Researcher: The surface this nanobody covers on its target, muconolactone Delta-isomerase from Pseudomonadota, is made mostly of two helices and their neighbouring loops.

Target sequence: MLFMVRIKVELPGDMEPAQVKALGDAEADRAIELVQAGRMRKVWRIVGERANFSIWEADSLEDFHADICSLPLHPWMTVDVTPMIEHPATQAYEDRVGPFPTI

Starting nanobody: QVQLQESGGGLVQAGGSLRLSCTTSGFTSDDYQISWFRQAPGEEREFVGAINVISGFTYYADSVKGRFTISRDNAKNTFYLQMNSLKTEDTAVYYCAAIESGKGSKKGFDYWGQGTQVTVSS

Folding the sequences together gives this model.
Amino acid sequence: MLFMVRIKVELPGDMEPAQVKALGDAEADRAIELVQAGRMRKVWRIVGERANFSIWEADSLEDFHADICSLPLHPWMTVDVTPMIEHPATQAYEDRVGPFPTI
Amino acid sequence: QVQLQESGGGLVQAGGSLRLSCTTSGFTSDDYQISWFRQAPGEEREFVGAINVISGFTYYADSVKGRFTISRDNAKNTFYLQMNSLKTEDTAVYYCAAIESGKGSKKGFDYWGQGTQVTVSS
């Protein structure tokens, strides 16, 4: 199952610097694990914001929910999820031309 | 209402070990994080580590990485801070705190226990 995800992070202004660092380090570590597991497929910085668009893949809604909630920054996130399927144009291109161009 | 109680503090020699407990109740969501903080006399409160209750994922401040471990007992709604290789610098009042993930509004609410004293002697 594929998901387009928009994540916005808002930390309290008075959060202790050591906690901010620990969260940042842990978030990076967890994101790397999810990428290596094939669960986070792509991630992009939304220009000018503490936010991203990312593509996620999971075998179930429960697995996807657990993956999102496993992010150390999750308590401070706003998460918008759009489920996706392959568009017919992708298959048509691959049938007629070749592998769909990658970004 | 969310209630947190720490226990297991005491006096220990440097190099020793101690396990703190945080007993929890009253959460309205399954999606929360338990954090440990400490405060030494005359100093600001310092983050120690945290556990996410859905994933079990843990993370720690650099000052305690490799020495402290957070775990839980699901049957008792209890969370543990196992402290190994204790140093005199670890002397502080230790607090457990919780944040529930809020949906569509403000961030989670901070809830705090009363604290438990840990004293590490040389």
């Amino acid at each position: 199952m594929l998901f387009m995800v928009r994540i916005k992070v808002e930390l309290p202004g008075d959060m202790e610097p050591a906690q901010v660092k620990a969260l940042g380090d842990a978030e990076a570590d967890r994101a790397i694990e999810l990428v290596q597991a094939g669960r986070m497929r792509k991630v992009w910085r939304i220009v000018g914001e503490r936010a991203n668009f990312s593509i996620w893949e999971a075998d179930s809604l429960e697995d996807f929910h657990a993956d999102i909630c496993s992010l150390p920054l999750h308590p401070w996130m706003t998460v918008d999820v759009t489920p996706m399927i392959e568009h017919p144009a992708t298959q048509a291109y691959e049938d007629r031309v070749g592998p769909f161009p990658t970004i | 209402q969310v209630q947190l109680q720490e226990s297991g503090g005491g006096l220990v020699q440097a190099g020793g070990s101690l396990r703190l407990s945080c007993t929890t109740s009253g959460f309205t969501s399954d999606d929360y994080q338990i954090s440990w903080f400490r405060q030494a006399p005359g100093e600001e409160r310092e983050f120690v580590g945290a556990i996410n209750v859905i994933s079990g994922f843990t993370y720690y401040a650099d000052s305690v990485k490799g020495r402290f471990t957070i775990s839980r007992d699901n049957a008792k709604n209890t969370f543990y801070l196992q402290m190994n290789s204790l140093k005199t610098e670890d002397t502080a009042v230790y607090y457990c705190a919780a944040i529930e993930s809020g949906k569509g509004s403000k961030k989670g609410f901070d809830y705090w226990g009363q604290g438990t004293q840990v004293t590490v002697s040389s």

How do they meet?

Modeller: Every structure and binding outcome here is a computed prediction, not a measurement. Numbering runs sequentially along each chain, without an antibody scheme. The binder's framework F37 and F47 rest on target Q19, and its D62 forms a salt bridge with target K21. Its CDR2 loop spans both helices, while I99 in CDR3 lies against target P75.

Researcher: Would K106→A tighten or loosen the grip on the target?

Modeller: Neither, the prediction suggests. This CDR3 lysine has no stable contact, and alanine only grazes target P75 and W76, so there seems little to lose. The parent sequence, meaning the best so far, stays unchanged.

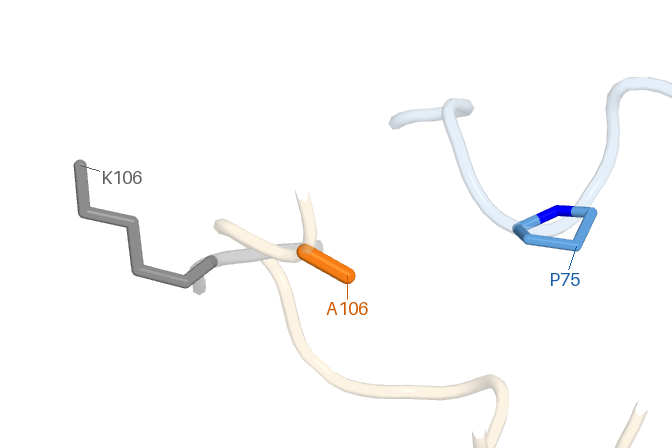
K106→A near target P75, with the old binder overlaid on the new pose, the old side chain gray, the new one orange and target residues blue. Throughout, dashed lines are the polar contacts of just the one model drawn; the text counts only contacts that most of the models share.

Researcher: Does the candidate with E100→L and S101→D outperform the parent sequence?

Modeller: No, predicted binding is on par, and neither change is kept. CDR3 position 100 has no lasting contact as glutamate or leucine, and D101 gives up only the serine's faint touch on target H74 and P75.

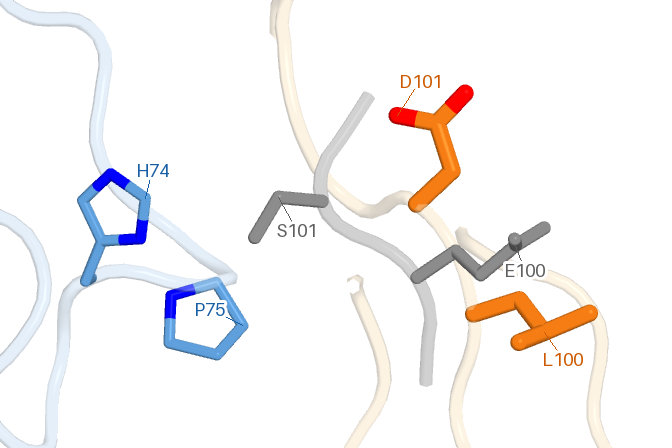
E100→L and S101→D with target H74 and P75.

Researcher: Does I54→L reduce the binder's affinity?

Modeller: No, predicted affinity seems steady. In CDR2, isoleucine brushes target A66 and C69, whereas leucine settles against C69. That gain may be offset elsewhere: binder F47 loses its backbone hydrogen bond to target E16, and binder Y59 leaves target A22. I54 stays.

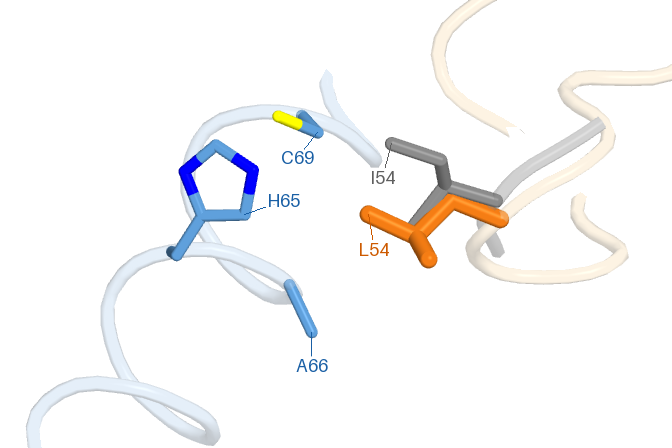
I54→L with target H65, A66 and C69.

Researcher: Say what Y59→D does to the interaction.

Modeller: It loosens the modelled interaction. This CDR2 tyrosine covers a nonpolar patch of target A22, L23, A26 and P72, and with aspartate no reliable pose emerges. A short, charged side chain is probably a poor cover for that patch, so Y59 remains.

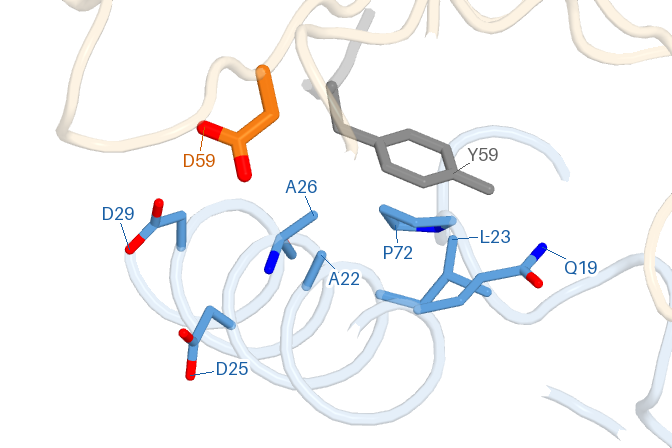
Y59→D with target residues including A22, L23, A26 and P72.

Researcher: Would I99→P be a step backward?

Modeller: No, in the prediction it is more like standing still. Proline lies against target P75 as isoleucine does. Binder Q33 gains a hydrogen bond to the target's P72 backbone and binder F109 meets target Q19, but these bring no clear advantage, and the parent sequence keeps I99.

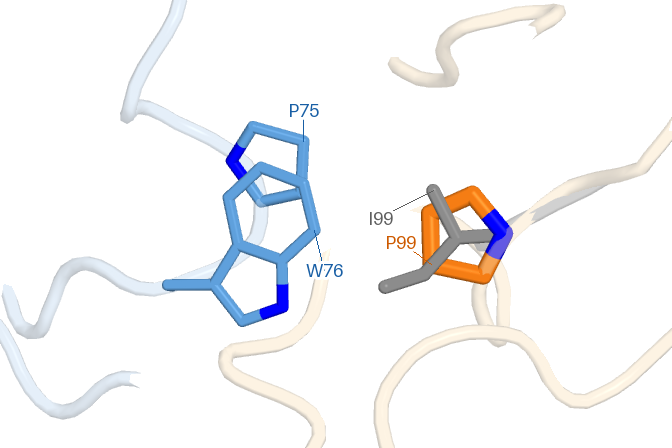
I99→P with target P75 and W76.

Researcher: With I54→W and Y59→L, does the binder still hold on as well?

Modeller: No, it is predicted to hold on less well, and the pair is dropped. The candidate cannot be placed with confidence. Leucine may not replace the tyrosine ring on the target's nonpolar patch, or tryptophan may crowd target A66 and C69; the two effects cannot be separated.

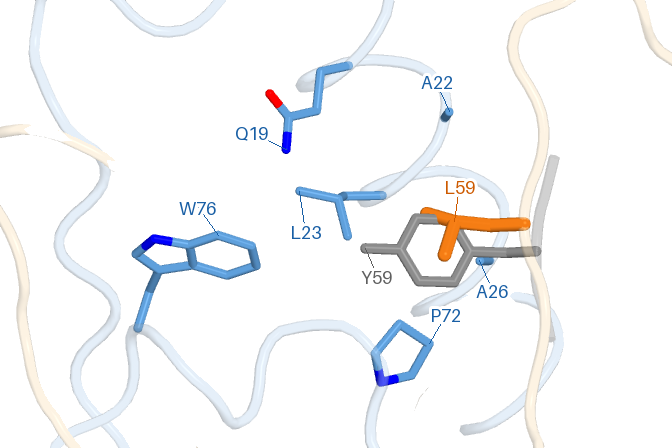
Y59→L with target residues including A22, L23, A26 and P72.

Researcher: Would I54→S with S55→T tighten or loosen the grip?

Modeller: Neither is expected. S54 only skims target C69, while T55 keeps the old serine's contact with target S70 and reaches A66, plausibly through its extra methyl group. Binder Y59 meanwhile slips off target A22. Neither change carries forward.

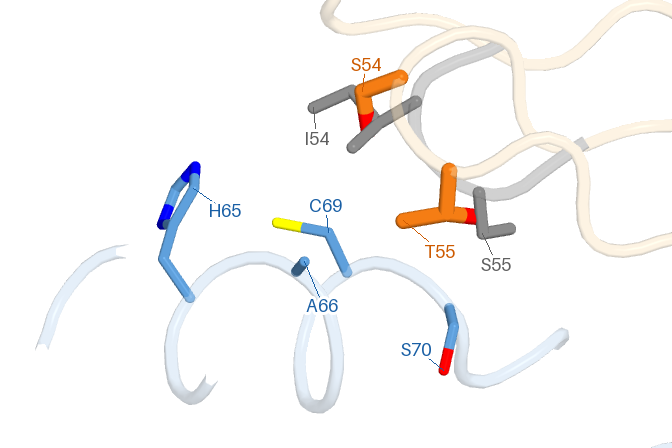
I54→S and S55→T with target H65, A66, C69 and S70.

Researcher: Is it fair to say that N52→W outperforms the parent sequence?

Modeller: No, it underperforms in predicted binding and is set aside. N52 in CDR2 hydrogen bonds to the backbone of target C69, and the tryptophan candidate has no dependable pose. So large a ring probably lacks room this close to the target's main chain.

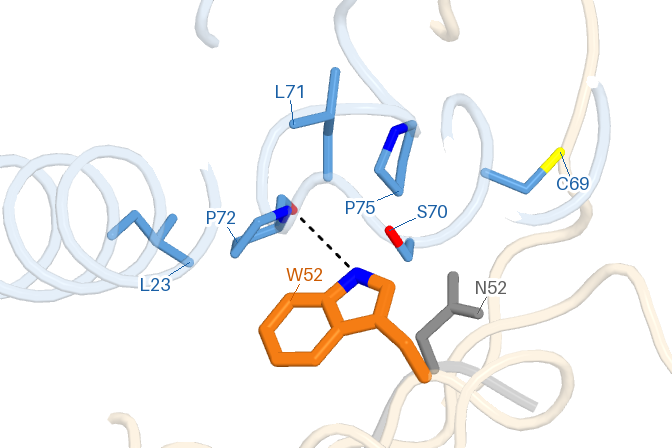
N52→W with target residues including C69, S70, L71 and P72.

Researcher: Do G102→T and F109→Y together reduce affinity?

Modeller: No, predicted affinity increases, and this becomes the parent sequence. Neither old CDR3 residue has a stable contact, nor does T102. Y109, however, rests on target W76 and hydrogen bonds to Q19, presumably through its new hydroxyl.

Elsewhere, binder D31 gains a hydrogen bond to target H65, and binder Q33 and N52 bond to the backbones of target P72 and S70, respectively. Binder F57 leaves target P72, and binder D62 no longer sits near the like-charged target D25. This candidate alone cannot divide the credit between the changes.

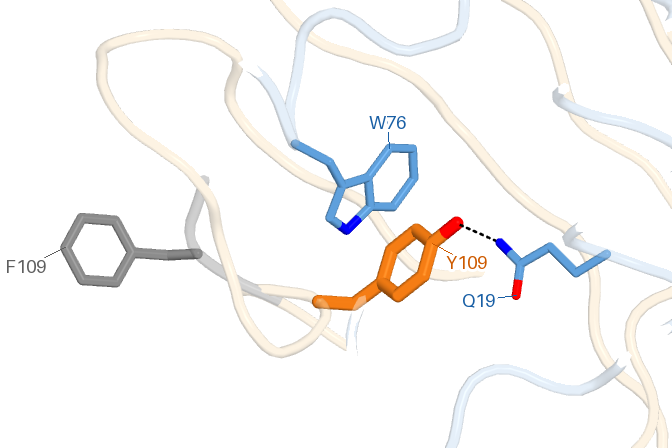
F109→Y with target Q19 and W76, the old binder overlaid on the new pose.

Researcher: Say what D31→K with K107→R does to the interaction.

Modeller: The pair loosens the predicted interaction and is not kept. In CDR1, K31 has nothing to replace the aspartate's hydrogen bond to target H65, and binder I54 comes away from target A66. CDR3 position 107 grazes target P12 either way, so position 31 is the likelier cause, though it is not isolated.

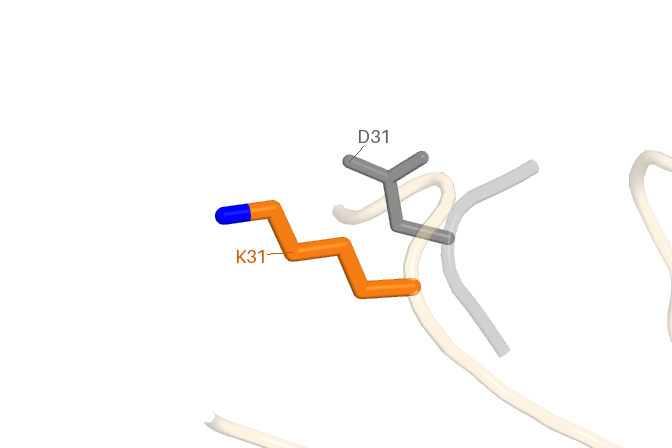
D31→K, the old binder overlaid on the new pose, with no target residue near enough to draw.

Researcher: Would I99→Y be a step backward?

Modeller: Yes, modelled binding worsens, so I99 stays. Isoleucine now touches target P75 and W76, but tyrosine keeps only W76 and the pose shifts. Binder D31, Q33 and N52 lose their hydrogen bonds to target H65, P72 and C69. Binder F57 regains target P72, but binder D62 again approaches target D25. Since compact proline is tolerated earlier, bulk is the probable trouble.

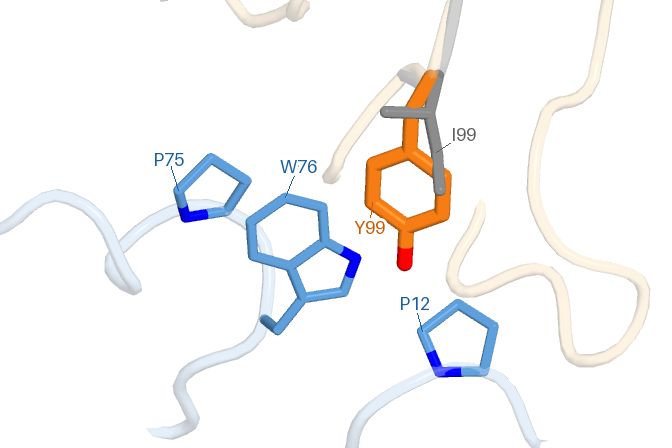
I99→Y with target P12, P75 and W76, the old binder overlaid on the new pose.

Researcher: Does the F57→N candidate still hold on as well?

Modeller: Yes, and it is predicted to hold even better, becoming the parent sequence. This CDR2 phenylalanine lies against target A26, D29 and E33, a largely acidic spot. Asparagine instead hydrogen bonds to E33, and binder F37 gains contact with target Q19. A polar amide probably suits that charged surface better than a nonpolar ring.

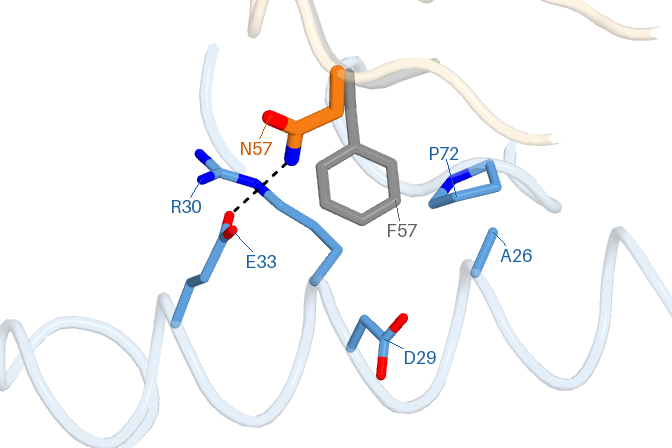
F57→N with target A26, D29, R30, E33 and P72.

Researcher: Would T102→G tighten or loosen the grip?

Modeller: Loosen it, by the prediction, so T102 stays. Threonine has no stable target contact, and glycine merely brushes target H74. Yet binder K106 loses the packing and backbone hydrogen bond it now has with target P75. Flexible glycine may let CDR3 stray from a shape that threonine supports.

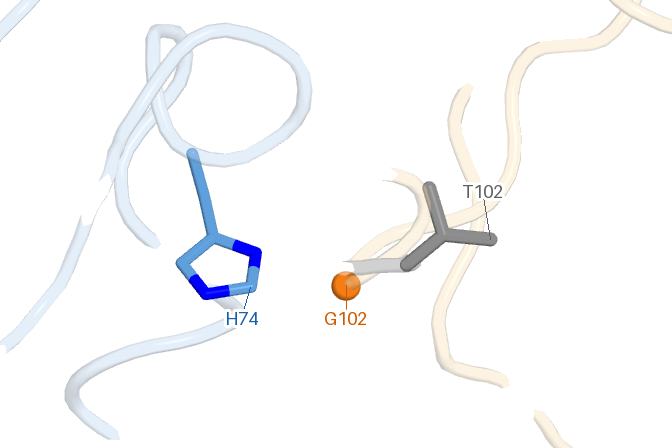
T102→G with target H74.

Researcher: Does the candidate with Q33→M and K106→F outperform the parent sequence?

Modeller: No, its predicted binding is far worse, with no trustworthy pose, and it is dropped. Both original residues lie against target P75; Q33 in CDR1 also bonds to the target's P72 backbone, and K106 to its P75 backbone. Methionine lacks glutamine's hydrogen bond donor, and phenylalanine may fit poorly, so either could be responsible.

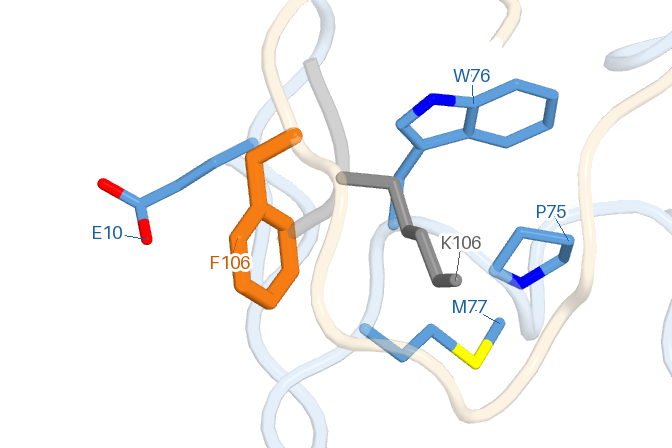
K106→F with target E10, P75, W76 and M77.

Researcher: In the current parent sequence, does K106→A reduce affinity?

Modeller: Yes, predicted affinity falls sharply, and K106 stays. The change is neutral in the starting design, where lysine has no stable contact, but here lysine engages target P75 and the alanine candidate has no reliable placement. Alanine can still make backbone bonds, so the loss probably reflects the long side chain's packing or its influence on loop shape.

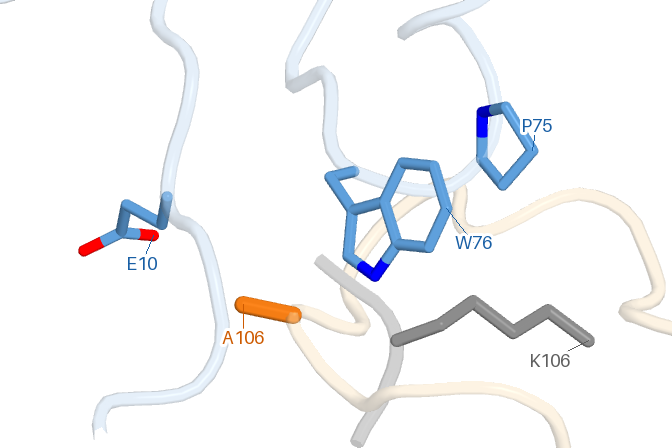
K106→A with target E10, P75 and W76.

Researcher: Say what S55→T with Y109→K does to the interaction.

Modeller: It greatly loosens the computed interaction, leaving the pose uncertain, and neither change is kept. S55 only skims target R30 and S70, and threonine is tolerated there in an earlier pair. Suspicion therefore falls on losing Y109, with its bond to target Q19 and its ring against W76.

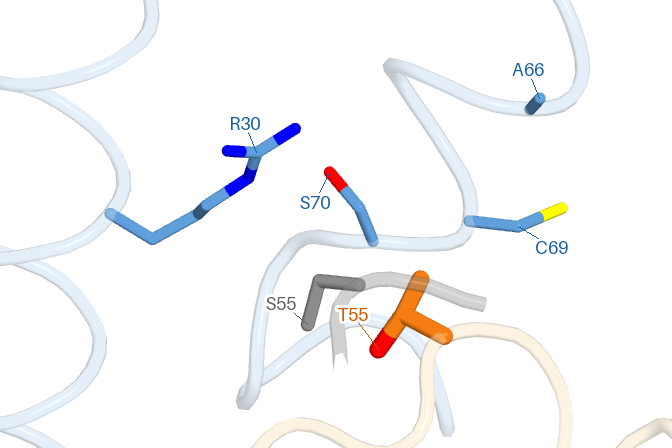
S55→T with target R30, A66, C69 and S70.

Researcher: Would Y59→I with I99→V be a step backward?

Modeller: Yes, a long one in predicted binding, so the parent sequence stands. No convincing pose emerges. Both replacements are nonpolar but smaller, so position 59 may cover less of the patch around target L23, and position 99 may fall short of target P75 and W76. Their separate shares are unknown.

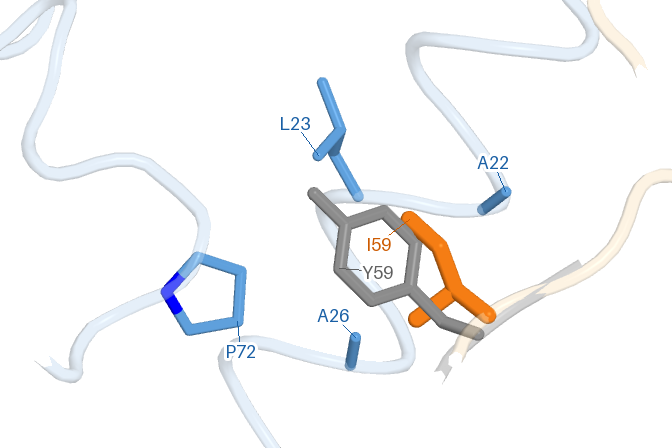
Y59→I with target A22, L23, A26 and P72.

Researcher: With Y59→E and Y109→N, does the binder hold on as well as before?

Modeller: No, it is expected to hold far less well, and both tyrosines stay. The candidate has no dependable pose. It lacks the rings that cover the target's nonpolar patch and W76, and glutamate's charge probably suits that patch no better than aspartate's does.

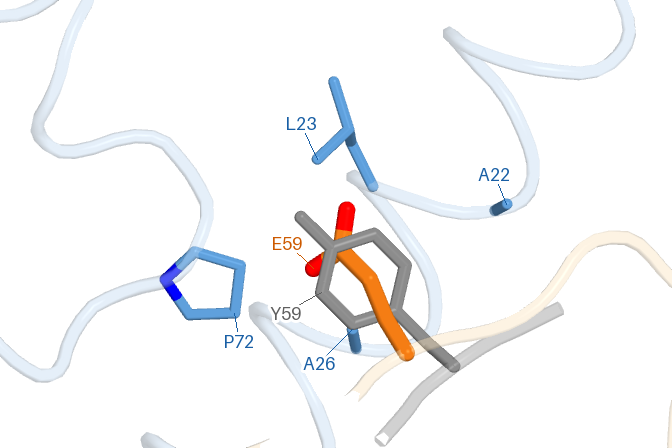
Y59→E with target A22, L23, A26 and P72.

Researcher: Would N52→V tighten or loosen the grip?

Modeller: Tighten it greatly, according to the prediction, and the change is kept. Asparagine touches target S70 and hydrogen bonds to the C69 and S70 backbones. Valine gives up those bonds and nestles against S70 and P72. Binder D31 adds packing against target H65, although binder D62 again nears target D25. A compact nonpolar group may fit where tryptophan cannot, while costing less to remove from water than an amide.

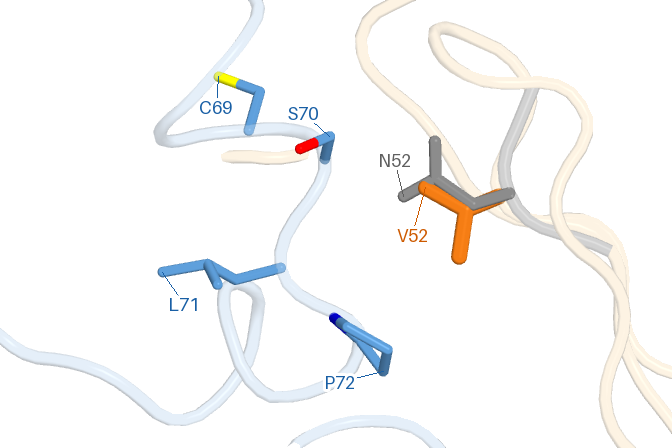
N52→V with target C69, S70, L71 and P72.

Researcher: Which candidate is best overall?

Modeller: The one carrying N52→V, F57→N, G102→T and F109→Y. It is predicted to bind far better than the start, with a confidently modelled interface.

Final sequence: QVQLQESGGGLVQAGGSLRLSCTTSGFTSDDYQISWFRQAPGEEREFVGAIVVISGNTYYADSVKGRFTISRDNAKNTFYLQMNSLKTEDTAVYYCAAIESTKGSKKGYDYWGQGTQVTVSS

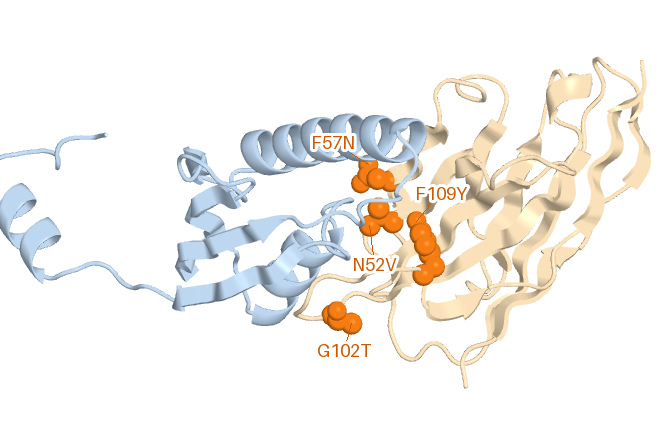
The whole final complex, with the target pale blue, the binder pale orange and side chains that differ from the start as orange spheres.

Researcher: What does this target want from a binder?

Modeller: The predictions favor well-sized packing groups bordered by hydrogen bonds. In the binder's CDR2, that means tyrosine at 59 over target A22, L23, A26 and P72, a small nonpolar residue at 52 against target S70 and P72, and a polar partner for target E33 at 57.

In CDR3, they favor I99, K106 and Y109 around target P75 and W76, with Y109 also bonding to target Q19 and T102 apparently supporting the loop. Binder D31 and Q33 add bonds to target H65 and P72, though they, like Y109, are never changed alone. The framework contacts with target E16, Q19 and K21 are not directly tested.

The predictions disfavor bulky rings at binder positions 52 and 99, an acidic residue at 59, and, once CDR3 is engaged, glycine at 102 or alanine at 106. Positions 54, 55, 100 and 101 accept some changes in the starting design, but as 106 shows, such tolerance can vanish when the interface changes.